On one face of this target, a tryptophan lies in a strand flanked by leucine and valine. It offers a binder a broad aromatic surface, and the strand's backbone can pair with a strand from a partner. Around it lie a proline-rich loop, a basic lysine, and a helical region where greasy side chains alternate with acidic and polar ones.

The target is an RNA pyrophosphohydrolase from Parvularculaceae, a member of the Nudix family, whose enzymes of this kind trim pyrophosphate from the 5′ end of RNA. The binder is a 66-residue minibinder. Its structures and its binding outcomes alike are computed estimates, drawn from predicted interfaces and never measured.

Target sequence: MKELPDLADYRPNVGICVLNKQGLVWIGERIAHTPEEAARPFRWQMPQGGVDEGESPKDAAFRELYEETGLTTVRLLAMTPGWLVYDFPPDYKAKKQERWAGQRQKWVVMLFEGQDDEVNLEAHDPTEFSAWRWAPLADIEGLVVPFKRGIYRALAESFSPLAAHVAGSKPGDC

Starting binder sequence: MEEFKKIYEKQLEPYKDDEKYKEIMEQINKHYEEYIEKGDFDSMIKFMREADKVFDKYGIYFYIPN

Backbone model:
């Protein structure tokens, strides 16, 4: 059972892990369009979006970050090694008429070097998030939609050493 | 430090029977040893960047089943 899926069946996507100088990460709450959606938990996530044709994952990360959060005062640190790949659940695919099997995501970690008032959730139309906060990376798995929990567990494993180092550093040591 | 190494060992487990596995592990371990020697923020960043290059070179990815 060591067969891996064909990456060609997975939609290219980028996610952005933005660390502040306290080692916390930026998360947003996706906009709810109905009262029923607003009452549901698990609408939090880090910024993410599709990679445009001819666009590198690095360039897509900066573009998506700005569009969804308004943030630009960031320094790119690293990416997850290789692609992180997950399936869309069957009911999601049926409801959305989704042709992709799932997504292949490159996750980019960045250090935020600005001030919180830089955040502008309305930097671009359409708006993705209605609220935002800084959160410990390990907490996010419990805040996201269930089918993304595995990705966020992997992200916590991959980026926690960076987050811990940032949290333990004096200002400017990074 | 051992937790960080265990993360990459887990990611590479599906590839352990691949004929290139030894070559991949040698490159990853080389960069990991350079990181362990210094143990600072910049070396951690360098390790992650070099590991990504190795994974891209060999087409390594982490599939997360539901």
């Amino acid at each position: 059972m060591k067969e891996l899926p064909d990456l060609a069946d997975y939609r290219p996507n980028v996610g952005i892990c933005v660390l502040n100088k306290q080692g916390l990460v930026w998360i947003g709450e996706r906009i709810a369009h109905t009262p029923e959606e607003a009452a549901r938990p698990f609408r939090w996530q880090m910024p993410q979006g599709g990679v445009d044709e001819g666009e590198s994952p690095k360039d897509a990360a900066f573009r998506e970050l700005y569009e969804e959060t308004g943030l630009t005062t960031v320094r790119l640190l690293a990416m997850t090694p290789g692609w992180l790949v997950y399936d869309f659940p069957p009911d999601y695919k049926a409801k959305k008429q989704e042709r992709w099997a799932g997504q292949r995501q490159k996750w980019v970690v960045m250090l935020f070097e600005g001030q919180d008032d830089e955040v502008n959730l309305e930097a671009h139309d359409p708006t993705e998030f209605s609220a935002w906060r800084w959160a410990p990376l390990a907490d996010i798995e419990g805040l996201v939609v269930p089918f993304k929990r595995g990705i966020y567990r992997a992200l916590a494993e991959s980026f926690s050493p960076l987050a811990a180092h940032v949290a333990g550093s004096k200002p400017g040591d990074c | 430090m051992e937790e960080f190494k265990k993360i990459y060992e887990k990611q590479l487990e599906p590839y352990k029977d691949d004929e290139k596995y030894k070559e991949i592990m040698e490159q990853i371990n080389k960069h990991y040893e350079e990181y362990i020697e210094k143990g600072d923020f910049d070396s951690m960043i360098k390790f992650m960047r070099e590991a990504d290059k190795v994974f891209d070179k060999y087409g390594i990815y982490f599939y997360i089943p539901n």

In the starting model, binder Tyr61 covers target Trp83, Val85, Leu4, Pro5 and Leu7, while the backbone of binder Phe62 pairs with Trp83 and Val85. Binder helix 3 lays Phe41, Ile45 and Met48 over a greasy patch around target Leu162, and its Asp52 and Asp56 face target Lys106. Binder helix 1 meets target Glu157 and Pro161. This design is the first reference.

## Mutant 1: positions 45, 51 and 63

The replacements are isoleucine 45 to methionine, alanine 51 to serine, and tyrosine 63 to tryptophan. Predicted binding is far weaker, and the reference stands. Met45 keeps target Leu77 but loses Leu162, while Ser51 stays against Pro81. Trp63 spreads over target Lys2, Pro5, Tyr10, Val85, Tyr86 and Asp87, yet gives up tyrosine's hydrogen bond to Asp87. Binder Arg49 also loses a hydrogen bond to the backbone of Leu77. The contacts do not single out a cause, but wider aromatic coverage at 63 does not rescue this combination.

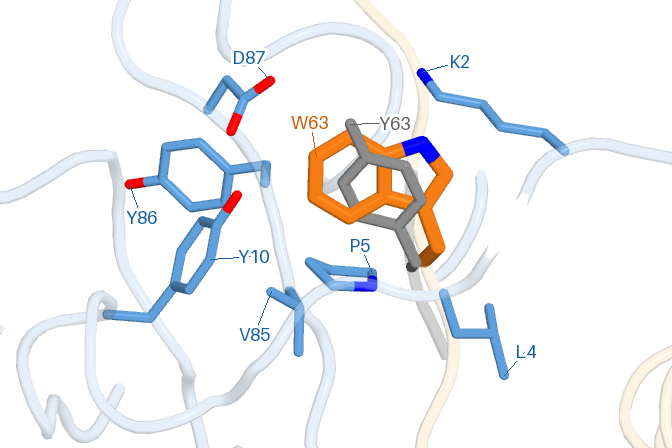
Tyrosine 63 to tryptophan, old side chain gray and new one orange, beside target residues in blue, including Pro5, Tyr10 and Asp87. In every panel, a dashed line is a polar contact in that particular model; only those that persist from model to model count as bonds in the text.

## Mutant 2: positions 52, 61 and 64

Here aspartate 52 becomes valine, tyrosine 61 glutamate, and isoleucine 64 arginine. The mutant scores far below the reference, which is kept. The model finds no dependable docked arrangement, so the new contacts cannot be read. In the reference, Asp52 pairs with target Lys106, Tyr61 covers Trp83 and its neighbors, and Ile64 packs on Gly150 and Ile151. A likely contributor is the negative charge of Glu61, poorly suited to a largely nonpolar pocket.

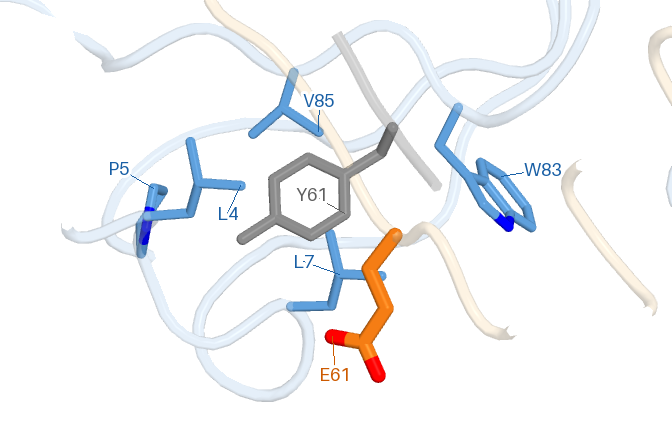
Tyrosine 61 to glutamate, laid onto the earlier design's pose, near target Leu4, Pro5, Leu7, Trp83 and Val85.

## Mutant 3: positions 40, 56 and 60

This mutant carries aspartate 40 to isoleucine, aspartate 56 to glutamate, and isoleucine 60 to histidine. By the model it is far less likely to bind, so the reference is unchanged. Asp56 forms a salt bridge with target Lys106; Glu56 keeps the charge but makes no lasting contact. Position 40 loses a glancing touch on target His165, and His60 stays as lightly placed near Gly82 and Trp83 as isoleucine was. Binder Ile45 and Met48 both come away from target Leu162, and that thinner greasy packing may add to the loss.

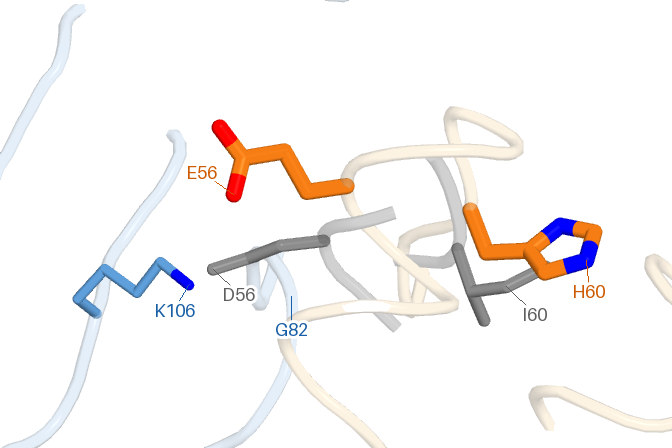
Isoleucine 60 to histidine and aspartate 56 to glutamate, near target Gly82 and Lys106.

## Mutant 4: positions 7, 61 and 64

Isoleucine 7 is replaced by lysine, tyrosine 61 by glutamate, and isoleucine 64 by methionine. Predicted binding again drops far below the reference, which remains in place. No trustworthy docked arrangement emerges. Lys7 could in principle suit target Glu157, and Met64 is still nonpolar, as Ile64 was against target Gly150 and Ile151. Glu61 is shared with mutant 2, so the same mismatch of charge and greasy pocket is a reasonable suspicion, though not an isolated one.

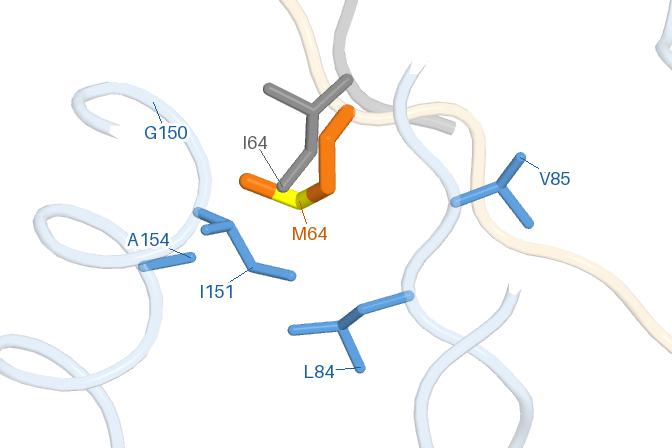
Isoleucine 64 to methionine, near target Leu84, Val85, Gly150, Ile151 and Ala154.

## Mutant 5: positions 7, 49 and 51

The replacements are isoleucine 7 to leucine, arginine 49 to lysine, and alanine 51 to glutamate. The result is a large fall in predicted binding, and the reference holds. The binder shifts on the target. Leu7 only grazes Ser158, Lys49 loses arginine's hydrogen bonds to the backbone of Leu76 and Leu77, and Glu51 leaves Pro81. Binder Phe4 parts from target Pro161, and Lys10 from Glu157. Swapping small Ala51 for a larger, charged side chain may help displace the helix.

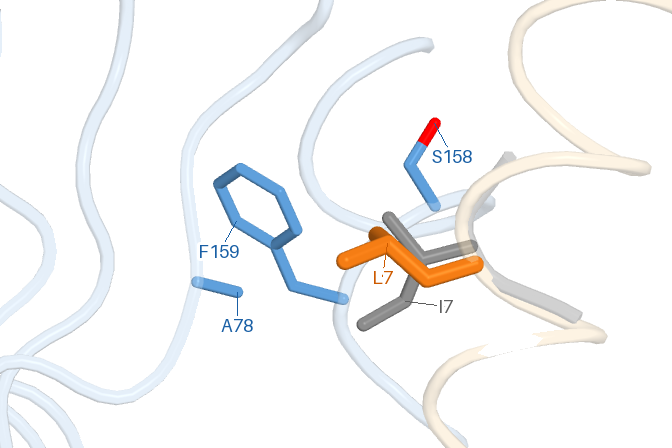
Isoleucine 7 to leucine, with the old binder laid onto the new pose, near target Ala78, Ser158 and Phe159.

## Mutant 6: positions 15, 16 and 17

Three loop residues change together: tyrosine 15 to isoleucine, lysine 16 to glutamine, and aspartate 17 to methionine. The mutant scores below the reference and is set aside. Tyr15 packs on target Leu4, whereas Ile15 reaches nothing steadily. Positions 16 and 17 have no lasting contact before or after. The smaller side chain at 15 plausibly costs some packing, but the loss cannot be assigned to it alone.

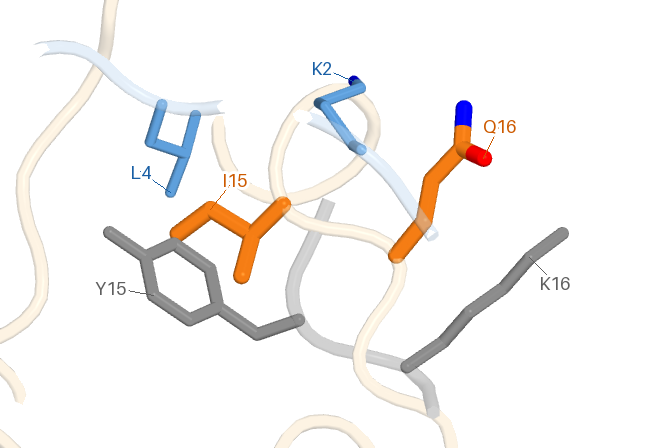
Tyrosine 15 to isoleucine and lysine 16 to glutamine, near target Lys2 and Leu4.

## Mutant 7: positions 41, 55 and 63

Phenylalanine 41 becomes leucine, phenylalanine 55 tyrosine, and tyrosine 63 arginine. Predicted binding is stronger, and this mutant becomes the reference. Leu41 keeps target His165 and Val166 but gives up Leu77, Leu162 and Cys174. Tyr55 holds Pro81 and Gly82 as before. Arg63 trades packing for a salt bridge with target Asp87 and a hydrogen bond to Tyr10. That pairing of opposite charges is an attractive explanation, though the three replacements are not separated. Binder Tyr15 loses Leu4 here, so that contact is not indispensable.

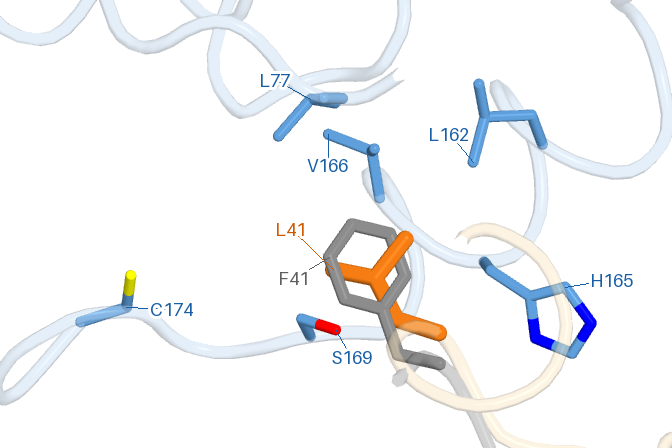
Phenylalanine 41 to leucine, near target Leu77, Leu162, His165, Val166, Ser169 and Cys174.

## Mutant 8: positions 41, 56 and 61

Leucine 41 goes to tyrosine, aspartate 56 to glutamate, and tyrosine 61 to histidine. The model rates this mutant far less likely to bind, and the new reference stays. Locally, little looks amiss: Tyr41 touches target Leu162 and His165, Glu56 gains a salt bridge with Lys106, and His61 packs on Pro5, Leu7, Trp83 and Val85. But the binder shifts, and helix 1 loses its hold: Phe4 leaves target Pro161, while Ile7 and Lys10 leave Glu157. The contacts do not show which replacement causes the shift.

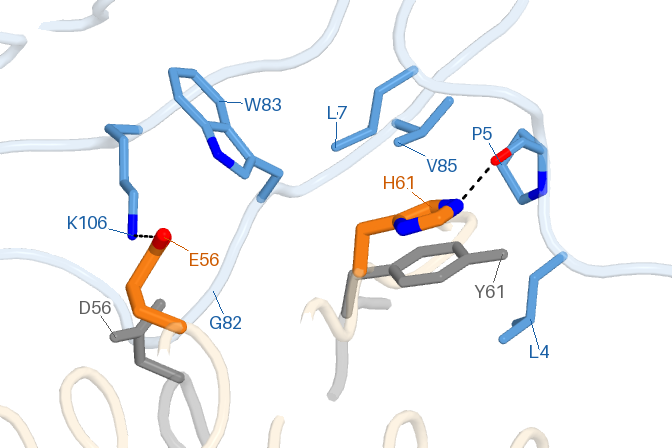
Tyrosine 61 to histidine and aspartate 56 to glutamate, near target Pro5, Trp83, Val85 and Lys106.

## Mutant 9: positions 48, 62 and 63

Methionine 48 is replaced by leucine, phenylalanine 62 by valine, and arginine 63 by leucine. The mutant scores level with the reference, so it is not carried forward. Leu48 keeps target Ala78 and Pro81 but loses Phe159 and Leu162. Val62 preserves both the backbone pairing with Trp83 and Val85 and the packing on Leu84. Leu63 exchanges the salt bridge with Asp87 for packing on Leu4 and Pro5, a greasy gain that may offset the lost charge pairing.

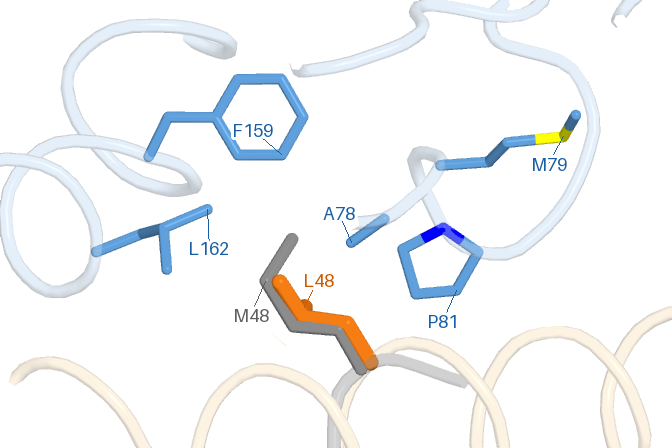
Methionine 48 to leucine, near target Ala78, Met79, Pro81, Phe159 and Leu162.

## Mutant 10: positions 49, 52 and 56

The replacements are arginine 49 to lysine, aspartate 52 to serine, and aspartate 56 to glutamine. Predicted binding is much weaker, and the reference is retained. Ser52 still packs on target Pro81 but loses the salt bridge with Lys106 and the hydrogen bond to the backbone of Gly82. Gln56 only brushes Lys106, and Lys49 makes no steady contact. Removing two negative charges near a target lysine offers a simple, if unisolated, reason.

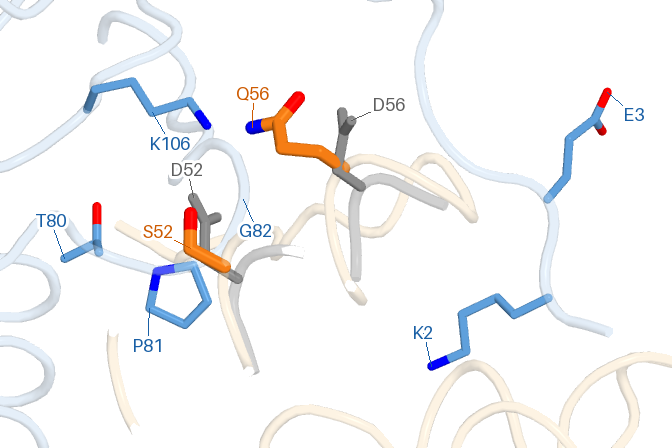
Aspartate 52 to serine and aspartate 56 to glutamine, near target Pro81, Gly82 and Lys106.

## Mutant 11: positions 7, 40 and 55

Isoleucine 7 becomes arginine, aspartate 40 glutamine, and tyrosine 55 glutamine. This mutant scores far below the reference, which is kept. Arg7 forms a salt bridge with target Glu157, but binder Lys10 loses its own with the same residue, so one charge pairing seems merely to replace another. Gln55 holds Pro81 without Gly82, and Gln40 still barely meets His165. Binder Gln11 also loses its hydrogen bond to Ser158.

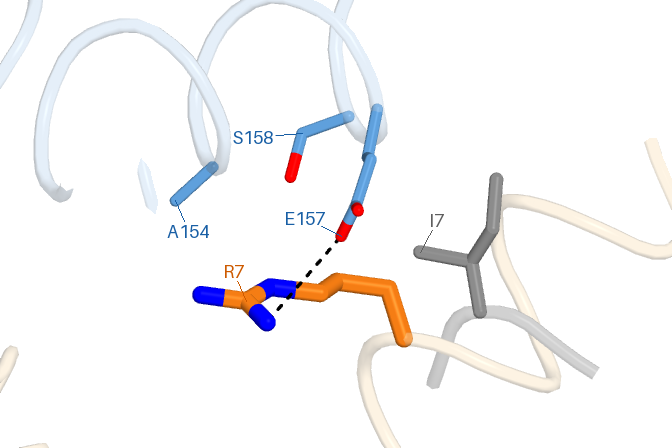
Isoleucine 7 to arginine, near target Ala154, Glu157 and Ser158.

## Mutant 12: positions 61, 65 and 66

Tyrosine 61 changes to arginine, proline 65 to alanine, and asparagine 66 to serine. By the model, binding is far less likely, and the reference does not move. Arg61 hydrogen-bonds to the backbone of target Pro5 and packs on Leu7, but abandons Trp83 and Val85. Ala65 remains only near Gly150, while Ser66 settles on Phe147. Losing an aromatic ring from the tryptophan surface is a plausible part of the cost. Binder Phe4 also leaves Pro161.

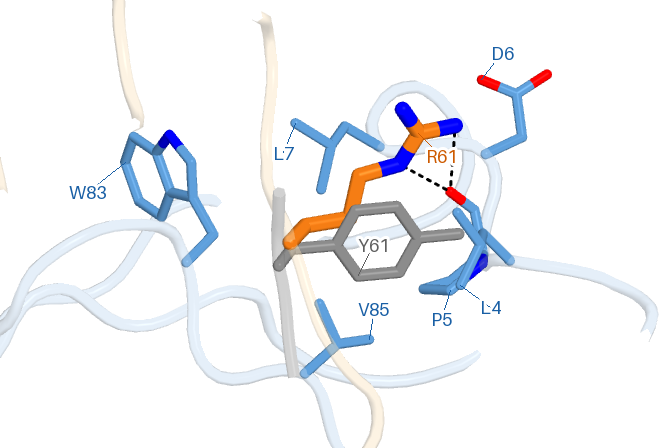
Tyrosine 61 to arginine, near target Leu4, Pro5, Asp6, Leu7, Trp83 and Val85.

## Mutant 13: positions 11, 15 and 62

Glutamine 11 is replaced by arginine, tyrosine 15 by histidine, and phenylalanine 62 by valine. The mutant scores above the reference and takes its place. Arg11 keeps the hydrogen bond to target Ser158, adds one to the backbone of Ala154, and packs on Leu84. His15 packs on Leu4, where Tyr15 had no steady contact. Val62 keeps the backbone pairing but releases Leu84. The larger, hydrogen-bonding Arg11 may contribute to the gain, which belongs to the set.

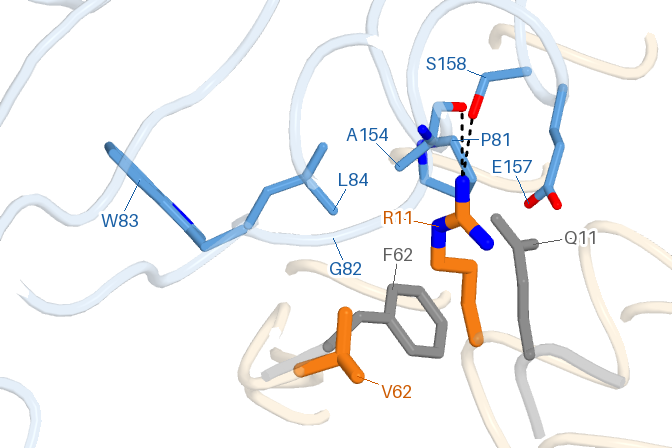
Phenylalanine 62 to valine and glutamine 11 to arginine, near target Trp83, Leu84, Ala154 and Ser158.

## Mutant 14: positions 4, 7 and 44

Phenylalanine 4 and isoleucine 7 both become leucine, and methionine 44 becomes isoleucine. Predicted binding is weaker, and the reference stays. Leu4 still packs on target Pro161, and Leu7 on Glu157 and Ser158. Ile44 keeps His165 but loses Pro161 and Leu162, perhaps because it is shorter than methionine. The backbone of binder Ile60 also stops pairing with Trp83.

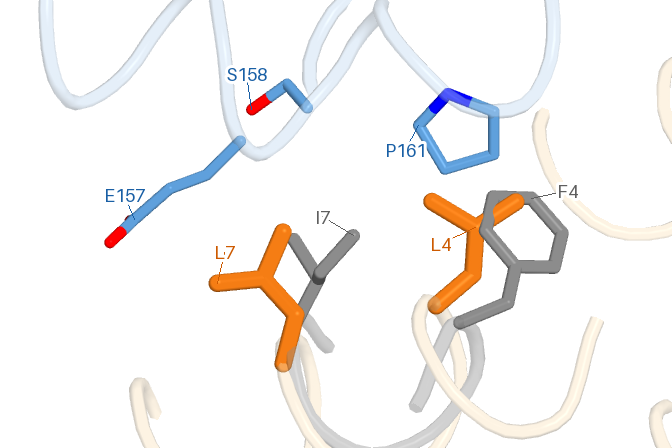
Isoleucine 7 to leucine and phenylalanine 4 to leucine, near target Glu157, Ser158 and Pro161.

## Mutant 15: positions 11, 63 and 65

Arginine 11 becomes serine, arginine 63 phenylalanine, and proline 65 valine. The mutant falls below the reference and is not adopted. Ser11 loses every steady contact, including those with target Leu84, Ala154 and Ser158. Phe63 packs on Lys2, Pro5, Val85 and Asp87 but cannot replace arginine's salt bridge. Val65 loses its slight touch on Gly150. The short side chain at 11 and the missing charge at 63 are both reasonable suspects.

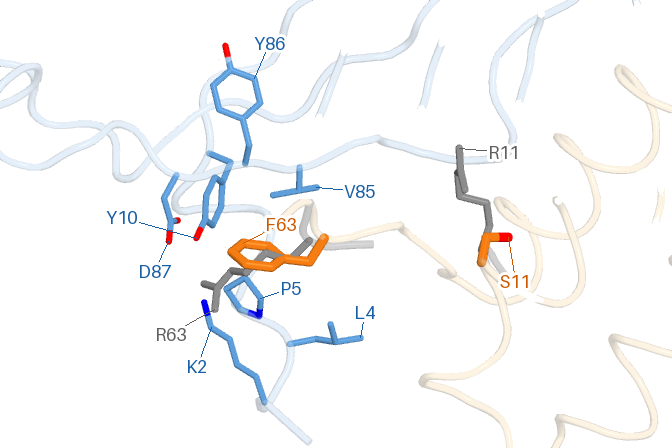
Arginine 63 to phenylalanine and arginine 11 to serine, near target Lys2, Pro5, Tyr10, Val85 and Asp87.

## Mutant 16: positions 35, 41 and 61

Tyrosine 35 goes to phenylalanine, leucine 41 to glutamate, and tyrosine 61 to tryptophan. The model predicts weaker binding, leaving the reference in place. Trp61 covers the same five target residues as tyrosine but loses the hydrogen bond to the backbone of Pro5. Glu41 retains His165 and drops Val166, where a charged side chain is probably less at ease than leucine. Phe35 has no steady contact.

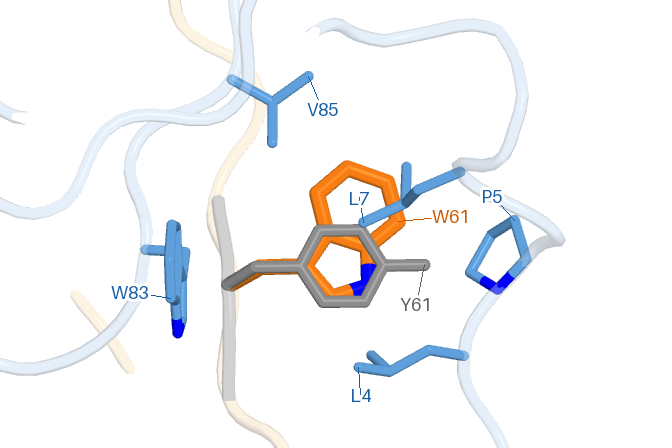
Tyrosine 61 to tryptophan, near target Leu4, Pro5, Leu7, Trp83 and Val85.

## Mutant 17: positions 11, 41 and 62

Arginine 11 is replaced by histidine, leucine 41 by asparagine, and valine 62 by isoleucine. Predicted binding is far weaker, and the reference remains. His11 merely brushes target Ser158, losing Leu84 and the backbone of Ala154. Asn41 only grazes His165 and Ser169. Ile62 keeps the strand pairing and even adds Leu84, so the visible losses lie at 11 and 41, where smaller or more polar side chains may fit less well.

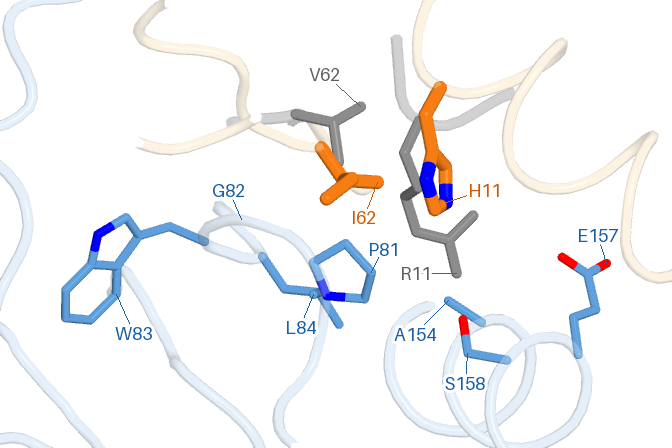
Arginine 11 to histidine and valine 62 to isoleucine, near target Trp83, Leu84, Ala154 and Ser158.

## Mutant 18: positions 14, 44 and 49

Proline 14 and methionine 44 become leucine, and arginine 49 becomes tyrosine. This mutant is less likely to bind, by the model, and does not displace the reference. Leu14 stays on target Leu4, and Leu44 keeps Pro161 and Leu162 but not His165. Tyr49 loses arginine's hydrogen bonds to the backbone of Leu76 and Leu77, a plausible cost. Binder Lys10 also loses its salt bridge with Glu157.

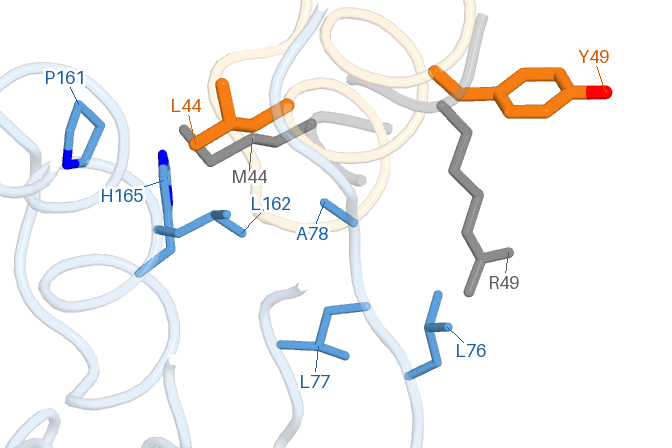
Methionine 44 to leucine and arginine 49 to tyrosine, near target Leu76, Leu77, Pro161, Leu162 and His165.

## What this surface asks of a binder

The best design overall is mutant 13, predicted to bind better than the start. It combines Arg11, His15, Leu41, Tyr55, Val62 and Arg63.

Final binder sequence: MEEFKKIYEKRLEPHKDDEKYKEIMEQINKHYEEYIEKGDLDSMIKFMREADKVYDKYGIYVRIPN

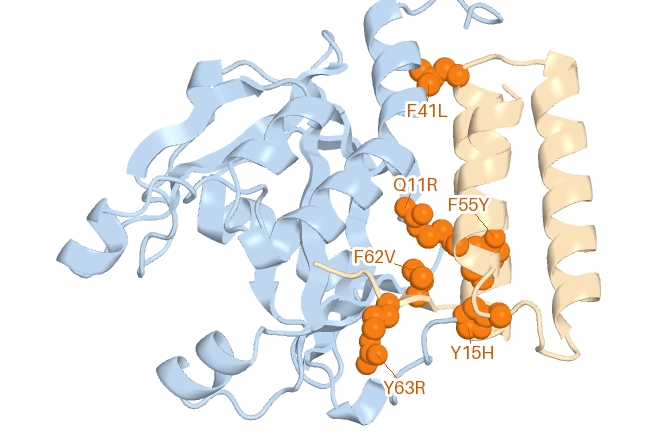
The whole final complex, target pale blue and binder pale orange, with side chains that differ from the start as orange spheres.

The predictions favor an aromatic residue with a hydrogen-bonding group at binder 61, against target Trp83, Val85 and the Pro5 loop. Glutamate, histidine, arginine and tryptophan there all appear in losing sets. Beside it, the strand pairing tolerates valine at 62. At 63, arginine suits target Asp87 and Tyr10; leucine appears in a set that scores level, while tryptophan and phenylalanine appear in losing ones.

On helix 3, the predictions favor aspartate at 52 and 56 near target Lys106, arginine at 49 for the backbone of Leu76 and Leu77, and methionine at 44 over Pro161, Leu162 and His165. Leucine is the favored choice at 41 beside His165 and Val166; tyrosine, glutamate and asparagine all accompany losses. An aromatic residue at 55 covers Pro81 and Gly82.

On helix 1, a long arginine at 11 reaches Leu84, Ala154 and Ser158 where serine and histidine do not. Isoleucine at 7 is best left alone, since even replacements that keep or add contacts come with losses. Above all, avoid negative charge in the Trp83 pocket and the loss of acidic partners for Lys106. Because replacements came in threes, these remain preferences of the model, not proven effects of single residues.